# Designing a nanobody against a bacterial CheW-like domain

Target, a bacterial CheW-like domain-containing protein: MMFLYVRVGNRDVALRLEDVEEVVKKKTLTPIPLSPPGFEGVMLLRGSPVPVYSLSSIMGEEKGEGKIVVVLKEKRGLLVDEVLGIKKGEPTPLSGSELASGTLGDTVVLDIEKIKRRIKW

Starting nanobody (VHH): QVQLVESGGRLVQTGGSLRLSCAASGDTSSAPLMGWFRQAPGKEREFVAAILIGIDSTYYADSVAGRFTISRDNAKNTVALQMNSLKPEDTAIYYCAARAKGRDGRVSWYWGQGTQVTVSS

Computed backbone of the complex, before any changes:
Amino acid sequence: MMFLYVRVGNRDVALRLEDVEEVVKKKTLTPIPLSPPGFEGVMLLRGSPVPVYSLSSIMGEEKGEGKIVVVLKEKRGLLVDEVLGIKKGEPTPLSGSELASGTLGDTVVLDIEKIKRRIKW
Amino acid sequence: QVQLVESGGRLVQTGGSLRLSCAASGDTSSAPLMGWFRQAPGKEREFVAAILIGIDSTYYADSVAGRFTISRDNAKNTVALQMNSLKPEDTAIYYCAARAKGRDGRVSWYWGQGTQVTVSS
């Protein structure tokens, strides 16, 4: 299984590449009044609106530069600081985590379905 | 739909160099990731190198880092893999790959037919 490794604040995490539609530089985000915590705004990607959420905020991590958007298949973006690499791996399952499904060595694999529930996508 | 055609595979001696090329055609404007994978006899297909188009960044498997260079030519819609300091362990069928939207609007992997690279001792 292929994974996208990203930096969020001072932490590295992995996303399943199958959940990723594309990775783009952050563009202008249009804020929406009364949006929930962690919502950064709407980015236009080739004319289509993409709601963008701060992964650092979702994880309770310190904010970094937040210069890259990972666009998911559900047409939502996760704001991250850096893309570190693409690697094949077999995660060790992790139970009881509110956001993760497993680990790849010391790196946590985030579960997009759990993230969706956290932020009420 | 994205179609990929590899070329350039041949027999080379250990320590030699080789350049593979991949011509992409069809709906390539929606190919946010292009790269190279390889499969040696009796082994699973493994990641070699990729370009994330939306952030103009390159990534490599540890086994080839520093020896291989992936590059893209937007004018010719081609992706190349420059392979230096070749080892017998690099012997494999090399596949060009892209993650792109299909006609169903979903992002999936598209593969070329492969090109054989053989590194003799």
């Amino acid at each position: 299984m292929m994974f996208l490794y990203v930096r969020v604040g001072n932490r590295d995490v992995a996303l399943r590449l199958e959940d990723v539609e594309e990775v783009v530089k952050k563009k202008t985000l249009t804020p929406i009044p009364l949006s929930p915590p962690g919502f950064e705004g709407v980015m236009l990607l080739r004319g289509s609106p993409v709601p963008v959420y701060s992964l650092s905020s979702i994880m309770g991590e310190e904010k970094g530069e937040g210069k890259i958007v990972v666009v998911l298949k559900e047409k939502r973006g996760l704001l991250v600081d850096e893309v570190l690499g693409i690697k094949k791996g077999e995660p060790t399952p992790l139970s009881g985590s509110e956001l993760a499904s497993g680990t790849l060595g010391d790196t946590v694999v985030l579960d997009i379905e759990k993230i969706k529930r956290r932020i009420k996508w | 739909q994205v179609q990929l055609v590899e070329s350039g595979g041949r027999l080379v001696q250990t320590g030699g160099s080789l350049r593979l090329s991949c011509a992409a055609s069809g709906d390539t404007s929606s190919a946010p990731l292009m790269g190279w994978f390889r499969q040696a006899p009796g082994k699973e297909r493994e990641f070699v190198a990729a370009i994330l188009i939306g952030i103009d960044s390159t990534y490599y498997a540890d086994s080839v880092a520093g020896r291989f260079t992936i590059s893209r030519d937007n004018a010719k819609n081609t992706v190349a893999l420059q392979m230096n300091s070749l080892k017998p362990e690099d012997t494999a069928i090399y596949y060009c790959a892209a993650r792109a939207k299909g006609r169903d609007g979903r992002v999936s992997w598209y593969w070329g037919q492969g090109t054989q690279v053989t590194v003799s001792s």

The site lay mostly on the target's strands, including Met2, Glu21 to Lys25, Val83 to Ile86 and Lys88, with helical Leu17 and loop residues Val20 and Lys73 alongside. Numbering is sequential along each chain rather than by an antibody scheme.

All structures, and each change's effect on binding, were computed rather than measured. Each mutant was built from and compared with the parent sequence, meaning the best design up to that point.

## 1. p.Met34Leu and p.Thr58Pro

When p.Met34Leu and p.Thr58Pro were modeled together, the complex was stabilized, and both changes entered the parent sequence. Neither position, in CDR1 and CDR2 respectively, touched the target steadily before or after. Proline may have stiffened CDR2, but the contacts offered no explanation, and neither change was tested alone.

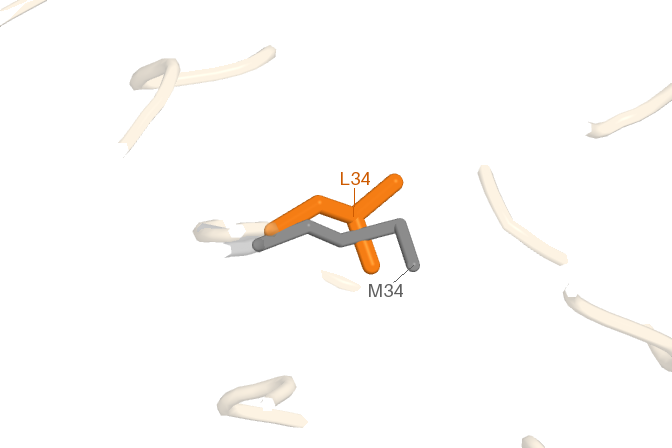
Close-up of p.Met34Leu, with the old side chain gray and the new one orange; target residues, blue elsewhere, are too distant to appear. In every panel, a dashed line is a polar contact in that particular model; the text counts only contacts that most of the models share.

## 2. p.Arg99Tyr

In the p.Arg99Tyr mutant, the predicted interaction was greatly weakened. In CDR3, Arg99 had hydrogen-bonded to the backbone of target Leu17 and Val20. Tyrosine kept the Leu17 contacts and replaced a like-charge approach to target Lys73 with a hydrogen bond, but lost the Val20 bond, and packing shifted elsewhere. Arginine's multiple donors probably suited this exposed backbone well enough to outweigh any repulsion.

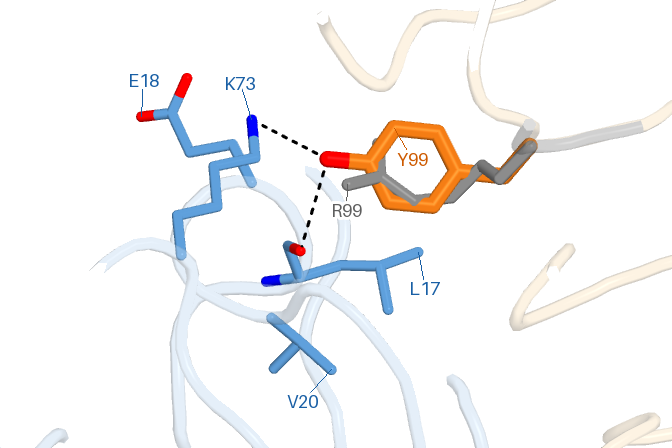
p.Arg99Tyr beside target Leu17, Glu18, Val20 and Lys73.

## 3. p.Ile55Val

The p.Ile55Val change was predicted to leave the nanobody far less able to bind. In CDR2, Ile55 had packed against target Val23, Val24, Lys25, Ile68 and Val83. Valine, a carbon shorter, no longer reached Ile68 or Val83, and binder Tyr59 lost its hydrogen bond to the Val83 backbone. The smaller side chain apparently underfilled this largely hydrophobic patch.

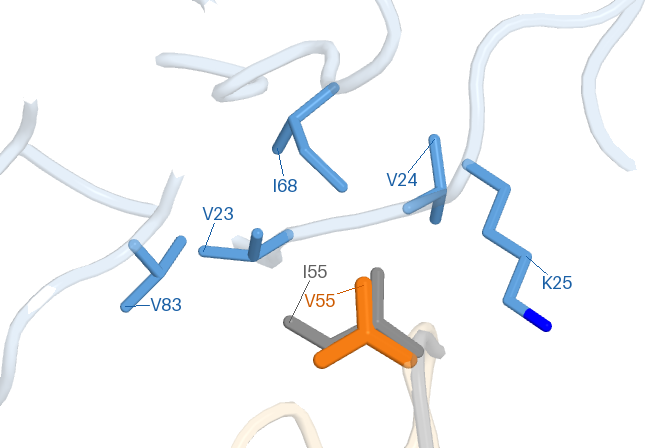
p.Ile55Val with target Val23, Val24, Lys25, Ile68 and Val83.

## 4. p.Gly54Ile and p.Val107Gln

Placed in the parent sequence, p.Gly54Ile and p.Val107Gln appeared highly unfavorable to predicted binding. Gly54 in CDR2 had only grazed target Val23 to Lys25, while Val107 in CDR3 had rested against target Glu21. The mutant could not be placed reliably on the target. Crowding at position 54 was plausible, but either change could have been responsible.

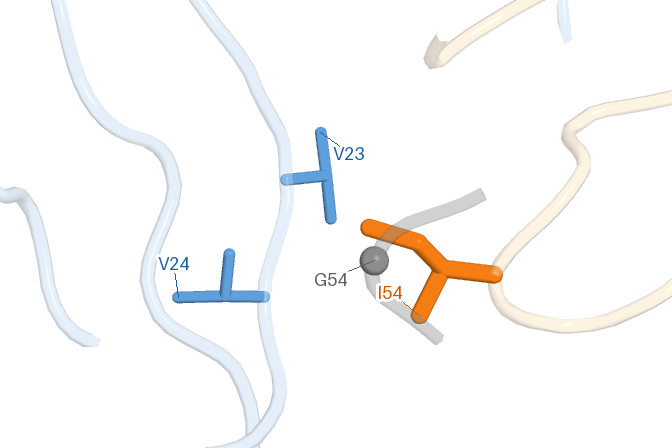
p.Gly54Ile near target Val23 and Val24.

## 5. p.Ile55Met

Introducing p.Ile55Met sharply weakened predicted binding. Isoleucine's fit between target Val23, Ile68 and Val83 gave way to an uncertain binding position. Methionine is hydrophobic too, but unbranched and flexible, which suggested that hydrophobicity alone was insufficient.

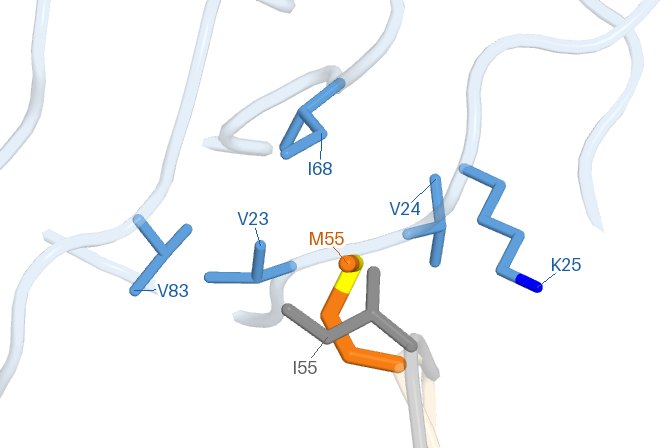
p.Ile55Met with target Val23, Val24, Lys25, Ile68 and Val83.

## 6. p.Pro32Gly and p.Leu52Ser

When p.Pro32Gly and p.Leu52Ser were modeled, the complex was severely destabilized. Pro32 in CDR1 had lain against target Glu21 and Glu22, and Leu52 in CDR2 against target Val23 and Ile86. No dependable arrangement emerged for the mutant. Glycine may have loosened CDR1, and serine offered little to a nonpolar surface, but their effects could not be separated.

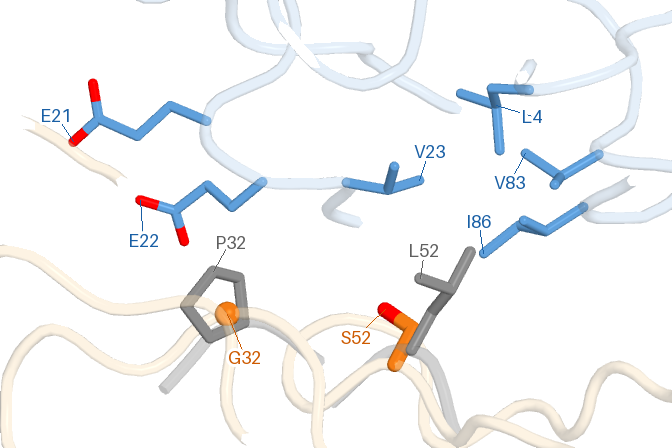
p.Pro32Gly and p.Leu52Ser with target Leu4, Glu21, Glu22, Val23, Val83 and Ile86.

## 7. p.Ser29Ala

In the p.Ser29Ala mutant, the computed interaction was strengthened, and the change was carried forward. Neither serine nor alanine at this CDR1 position made lasting contact with the target, so the contacts left the gain unexplained.

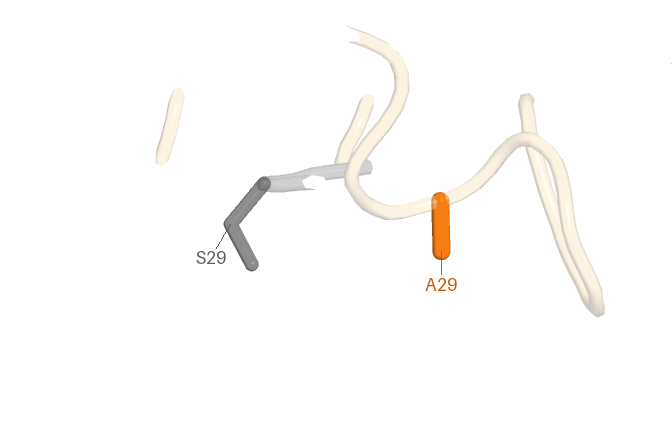
p.Ser29Ala, with the old binder laid onto the new pose and no target residue near enough to draw.

## 8. p.Tyr59Phe

The p.Tyr59Phe change was expected to leave the nanobody much less able to bind. In CDR2, Tyr59 had lain along target Val83, Leu84 and Gly85 and hydrogen-bonded to the Val83 backbone. Phenylalanine, lacking only the hydroxyl, kept the packing but lost the bond, pointing to that bond as an important anchor.

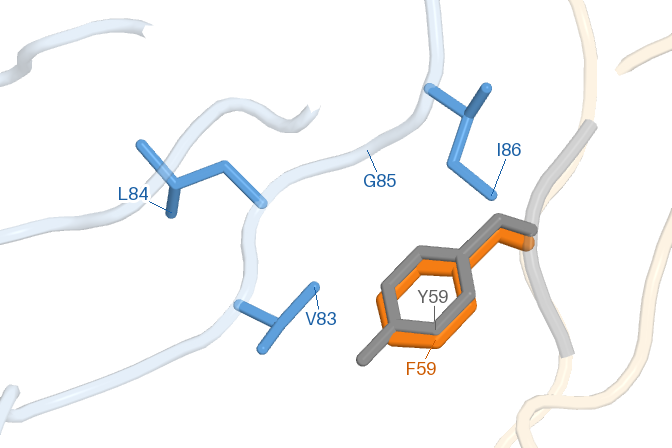
p.Tyr59Phe against target Val83, Leu84, Gly85 and Ile86.

## 9. p.Ile55Ser

In the parent sequence, p.Ile55Ser seemed very unfavorable to modeled binding. Where isoleucine had covered the patch around target Val23, Ile68 and Val83, serine gave no trustworthy docking. It was presumably too small and polar for that surface.

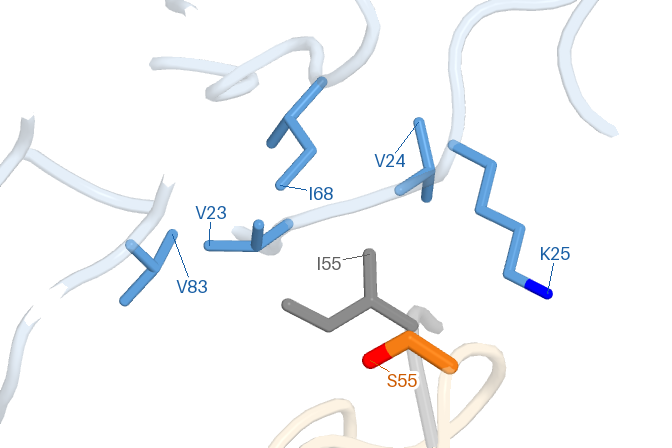
p.Ile55Ser, laid onto the earlier design's pose, with target Val23, Val24, Lys25, Ile68 and Val83.

## 10. p.Leu33Asn and p.Tyr59Trp

Together, p.Leu33Asn and p.Tyr59Trp greatly weakened predicted binding. Leu33 in CDR1 had touched target Leu17, and Tyr59 had bonded to the target's Val83 backbone. The mutant's placement was uncertain. Asparagine made a hydrophobic position polar, while tryptophan added bulk and removed the hydroxyl, and either could have contributed.

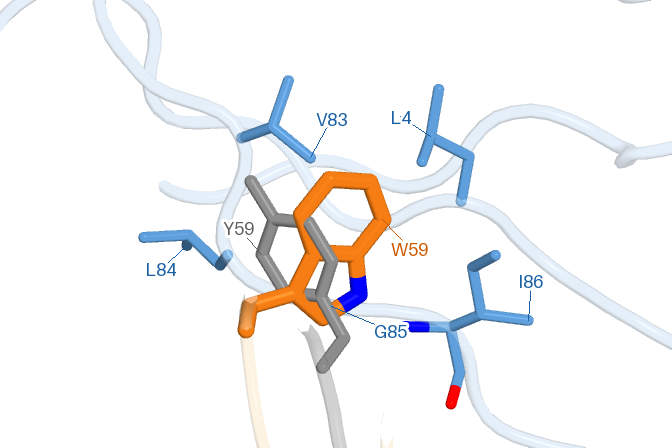
p.Tyr59Trp with target Leu4, Val83, Leu84, Gly85 and Ile86.

## 11. p.Ile55Leu

When p.Ile55Leu was modeled, the complex was strongly destabilized. Leucine touched the same target residues as isoleucine, including Ile68 and Val83, yet binder Tyr59 again lost its bond to the Val83 backbone. The two isomers differ in where they branch, so isoleucine's exact shape may have helped seat CDR2 for that bond.

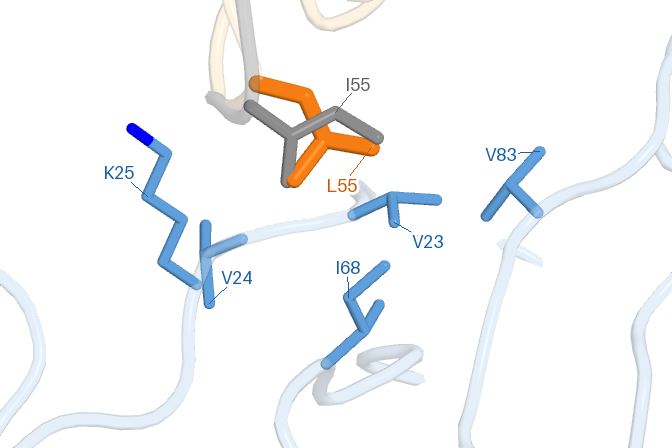
p.Ile55Leu with target Val23, Val24, Lys25, Ile68 and Val83.

## 12. p.Trp109Val

In the p.Trp109Val mutant, the predicted interaction was far weaker. Trp109 in CDR3 had packed against target Leu17, whereas valine yielded no convincing complex. The broad indole ring probably covered that leucine, or supported CDR3, as a small side chain could not.

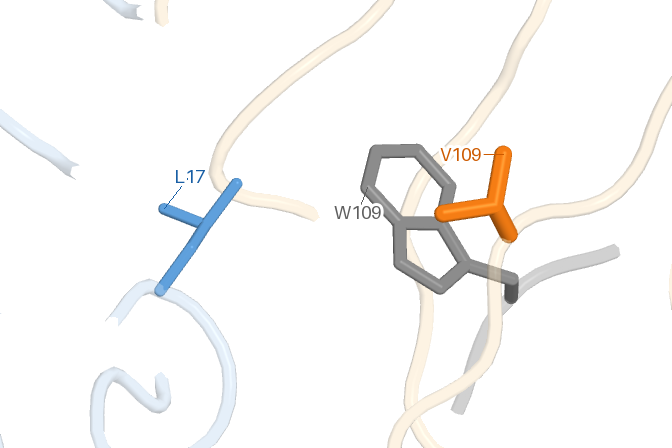
p.Trp109Val beside target Leu17.

## 13. p.Tyr59Thr

The p.Tyr59Thr change was predicted to leave the nanobody less able to bind. Threonine gave up tyrosine's contacts with target Val83 and Leu84, instead touching Gly85 and Ile86 and hydrogen-bonding to the Ile86 backbone. Binder Leu52 also lost contact with target Val23. The substitute bond may explain why the setback was milder than with phenylalanine.

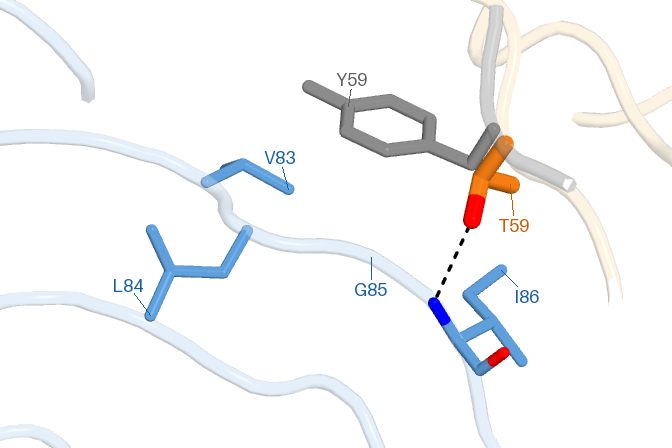
p.Tyr59Thr against target Val83, Leu84, Gly85 and Ile86.

## 14. p.Gly54Leu and p.Val107Thr

Added to the parent sequence, p.Gly54Leu and p.Val107Thr appeared strongly unfavorable to computed binding. Leucine packed against target Glu22 and Val24, where glycine had merely skimmed the strand, and threonine replaced valine's packing on target Glu21 with a hydrogen bond. These contacts did not explain the loss. CDR2 may have needed glycine's backbone freedom, but neither change was isolated.

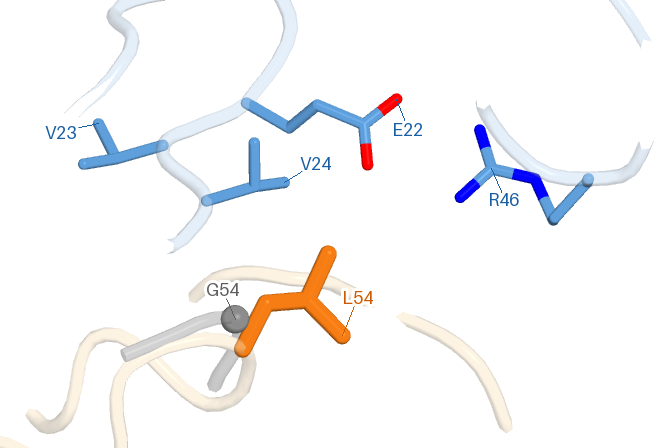
p.Gly54Leu near target Glu22, Val23, Val24 and Arg46.

## 15. p.Pro32Ser

Introducing p.Pro32Ser strengthened predicted binding, and this mutant became the parent sequence. Serine retained proline's packing against target Glu22 and added a hydrogen bond to the target's Glu21 backbone. Unlike proline, serine can donate hydrogen bonds, which probably suited this stretch of strand.

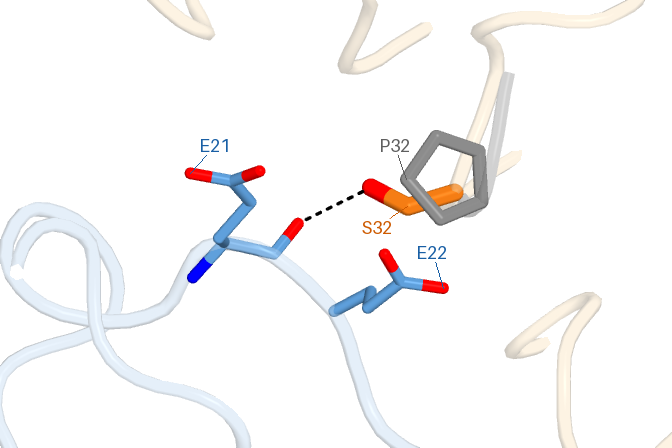
p.Pro32Ser beside target Glu21 and Glu22.

## 16. p.Ile55Ser

When p.Ile55Ser was modeled again, now alongside Ser32, the complex was heavily destabilized. Isoleucine's packing around target Val23, Ile68 and Val83 once more gave way to an unresolved placement. The bond gained in CDR1 apparently could not compensate.

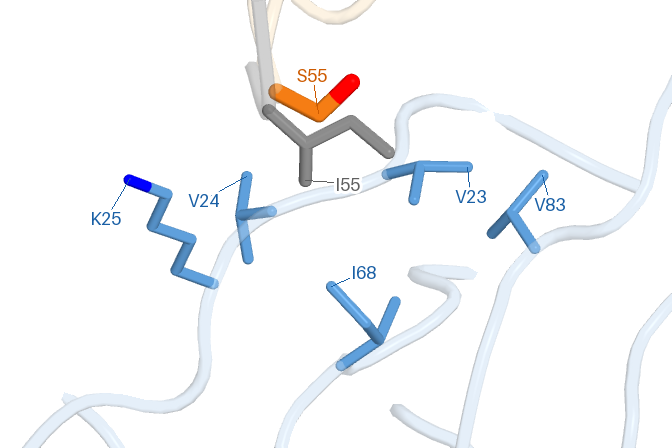
p.Ile55Ser with target Val23, Val24, Lys25, Ile68 and Val83.

## 17. p.Ser32Phe

In the p.Ser32Phe mutant, the modeled interaction was weakened. Phenylalanine lay against target Glu21 and Glu22 but lost serine's backbone hydrogen bond, and binder Leu52 lost contact with target Val83. A small polar group seemed to suit this acidic spot better than a bulky ring.

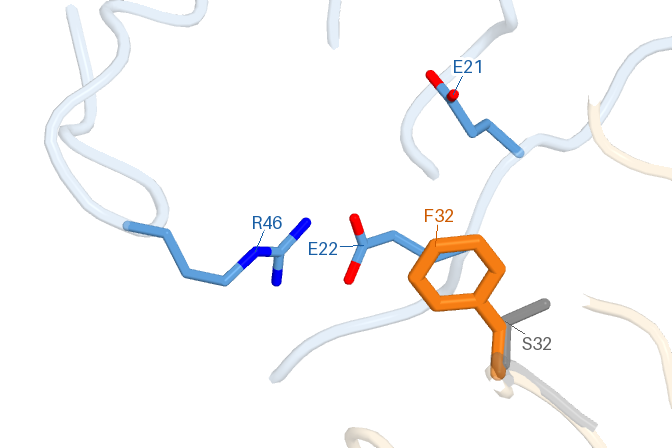
p.Ser32Phe near target Glu21, Glu22 and Arg46.

## 18. p.Tyr59Leu

The p.Tyr59Leu change was expected to leave the nanobody far less able to bind. Leucine touched target Val83, Gly85 and Ile86, but lacked tyrosine's Leu84 contact and backbone bond. Binder Leu52 also parted from target Ile86, and binder Ile55 from Val83, suggesting that these CDR2 residues held one another in place.

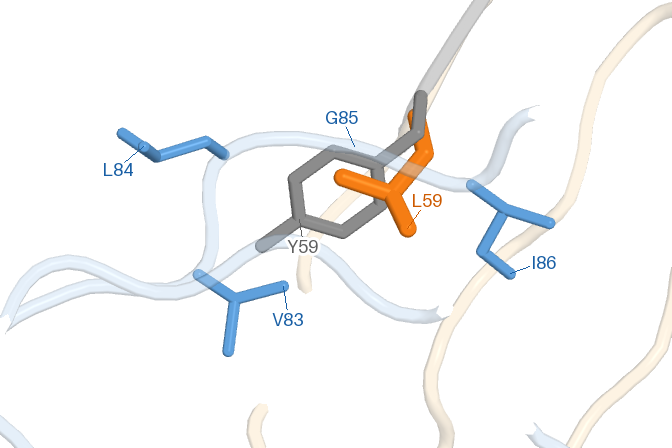
p.Tyr59Leu against target Val83, Leu84, Gly85 and Ile86.

## What the predictions favored

The best design came from mutant 15 and carried p.Ser29Ala, p.Pro32Ser, p.Met34Leu and p.Thr58Pro. It was predicted to bind far better than the starting nanobody, with a confidently modeled interface.

Final sequence: QVQLVESGGRLVQTGGSLRLSCAASGDTASASLLGWFRQAPGKEREFVAAILIGIDSPYYADSVAGRFTISRDNAKNTVALQMNSLKPEDTAIYYCAARAKGRDGRVSWYWGQGTQVTVSS

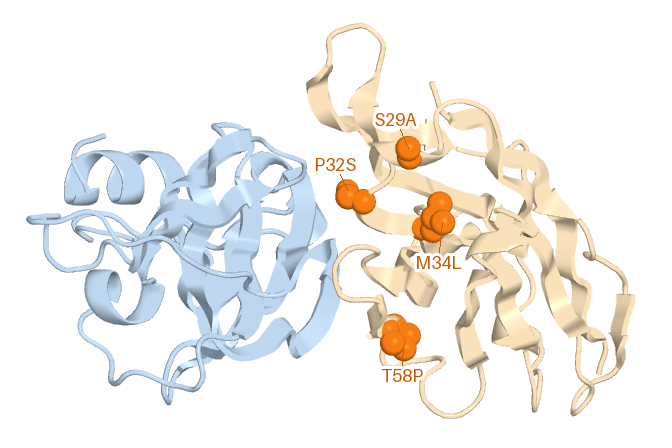
The final complex, with the target pale blue, the binder pale orange and side chains differing from the start as orange spheres.

Against this target, the predictions favored closely fitted hydrophobic packing combined with hydrogen bonds to exposed backbone. The patch around target Val23, Ile68 and Val83 called for isoleucine at binder position 55, with Leu52 alongside. The target's backbone was best met by binder Tyr59 at Val83, Arg99 at Leu17 and Val20, and a small donor, Ser32, at Glu21. Target Leu17 favored the large ring of binder Trp109.

Other contacts went untested. Binder Phe37 and Phe47 covered target Met2, while binder Glu44 and Lys101 formed salt bridges with target Lys88 and Glu21, respectively.

The predictions argued against even conservative replacement of binder Ile55 or Tyr59, against shrinking Trp109, and against aromatic swaps at positions 32 and 99. Enlarging Gly54 while making Val107 polar, or making Leu33 or Leu52 polar, also fared poorly, though each was tested only in a paired change.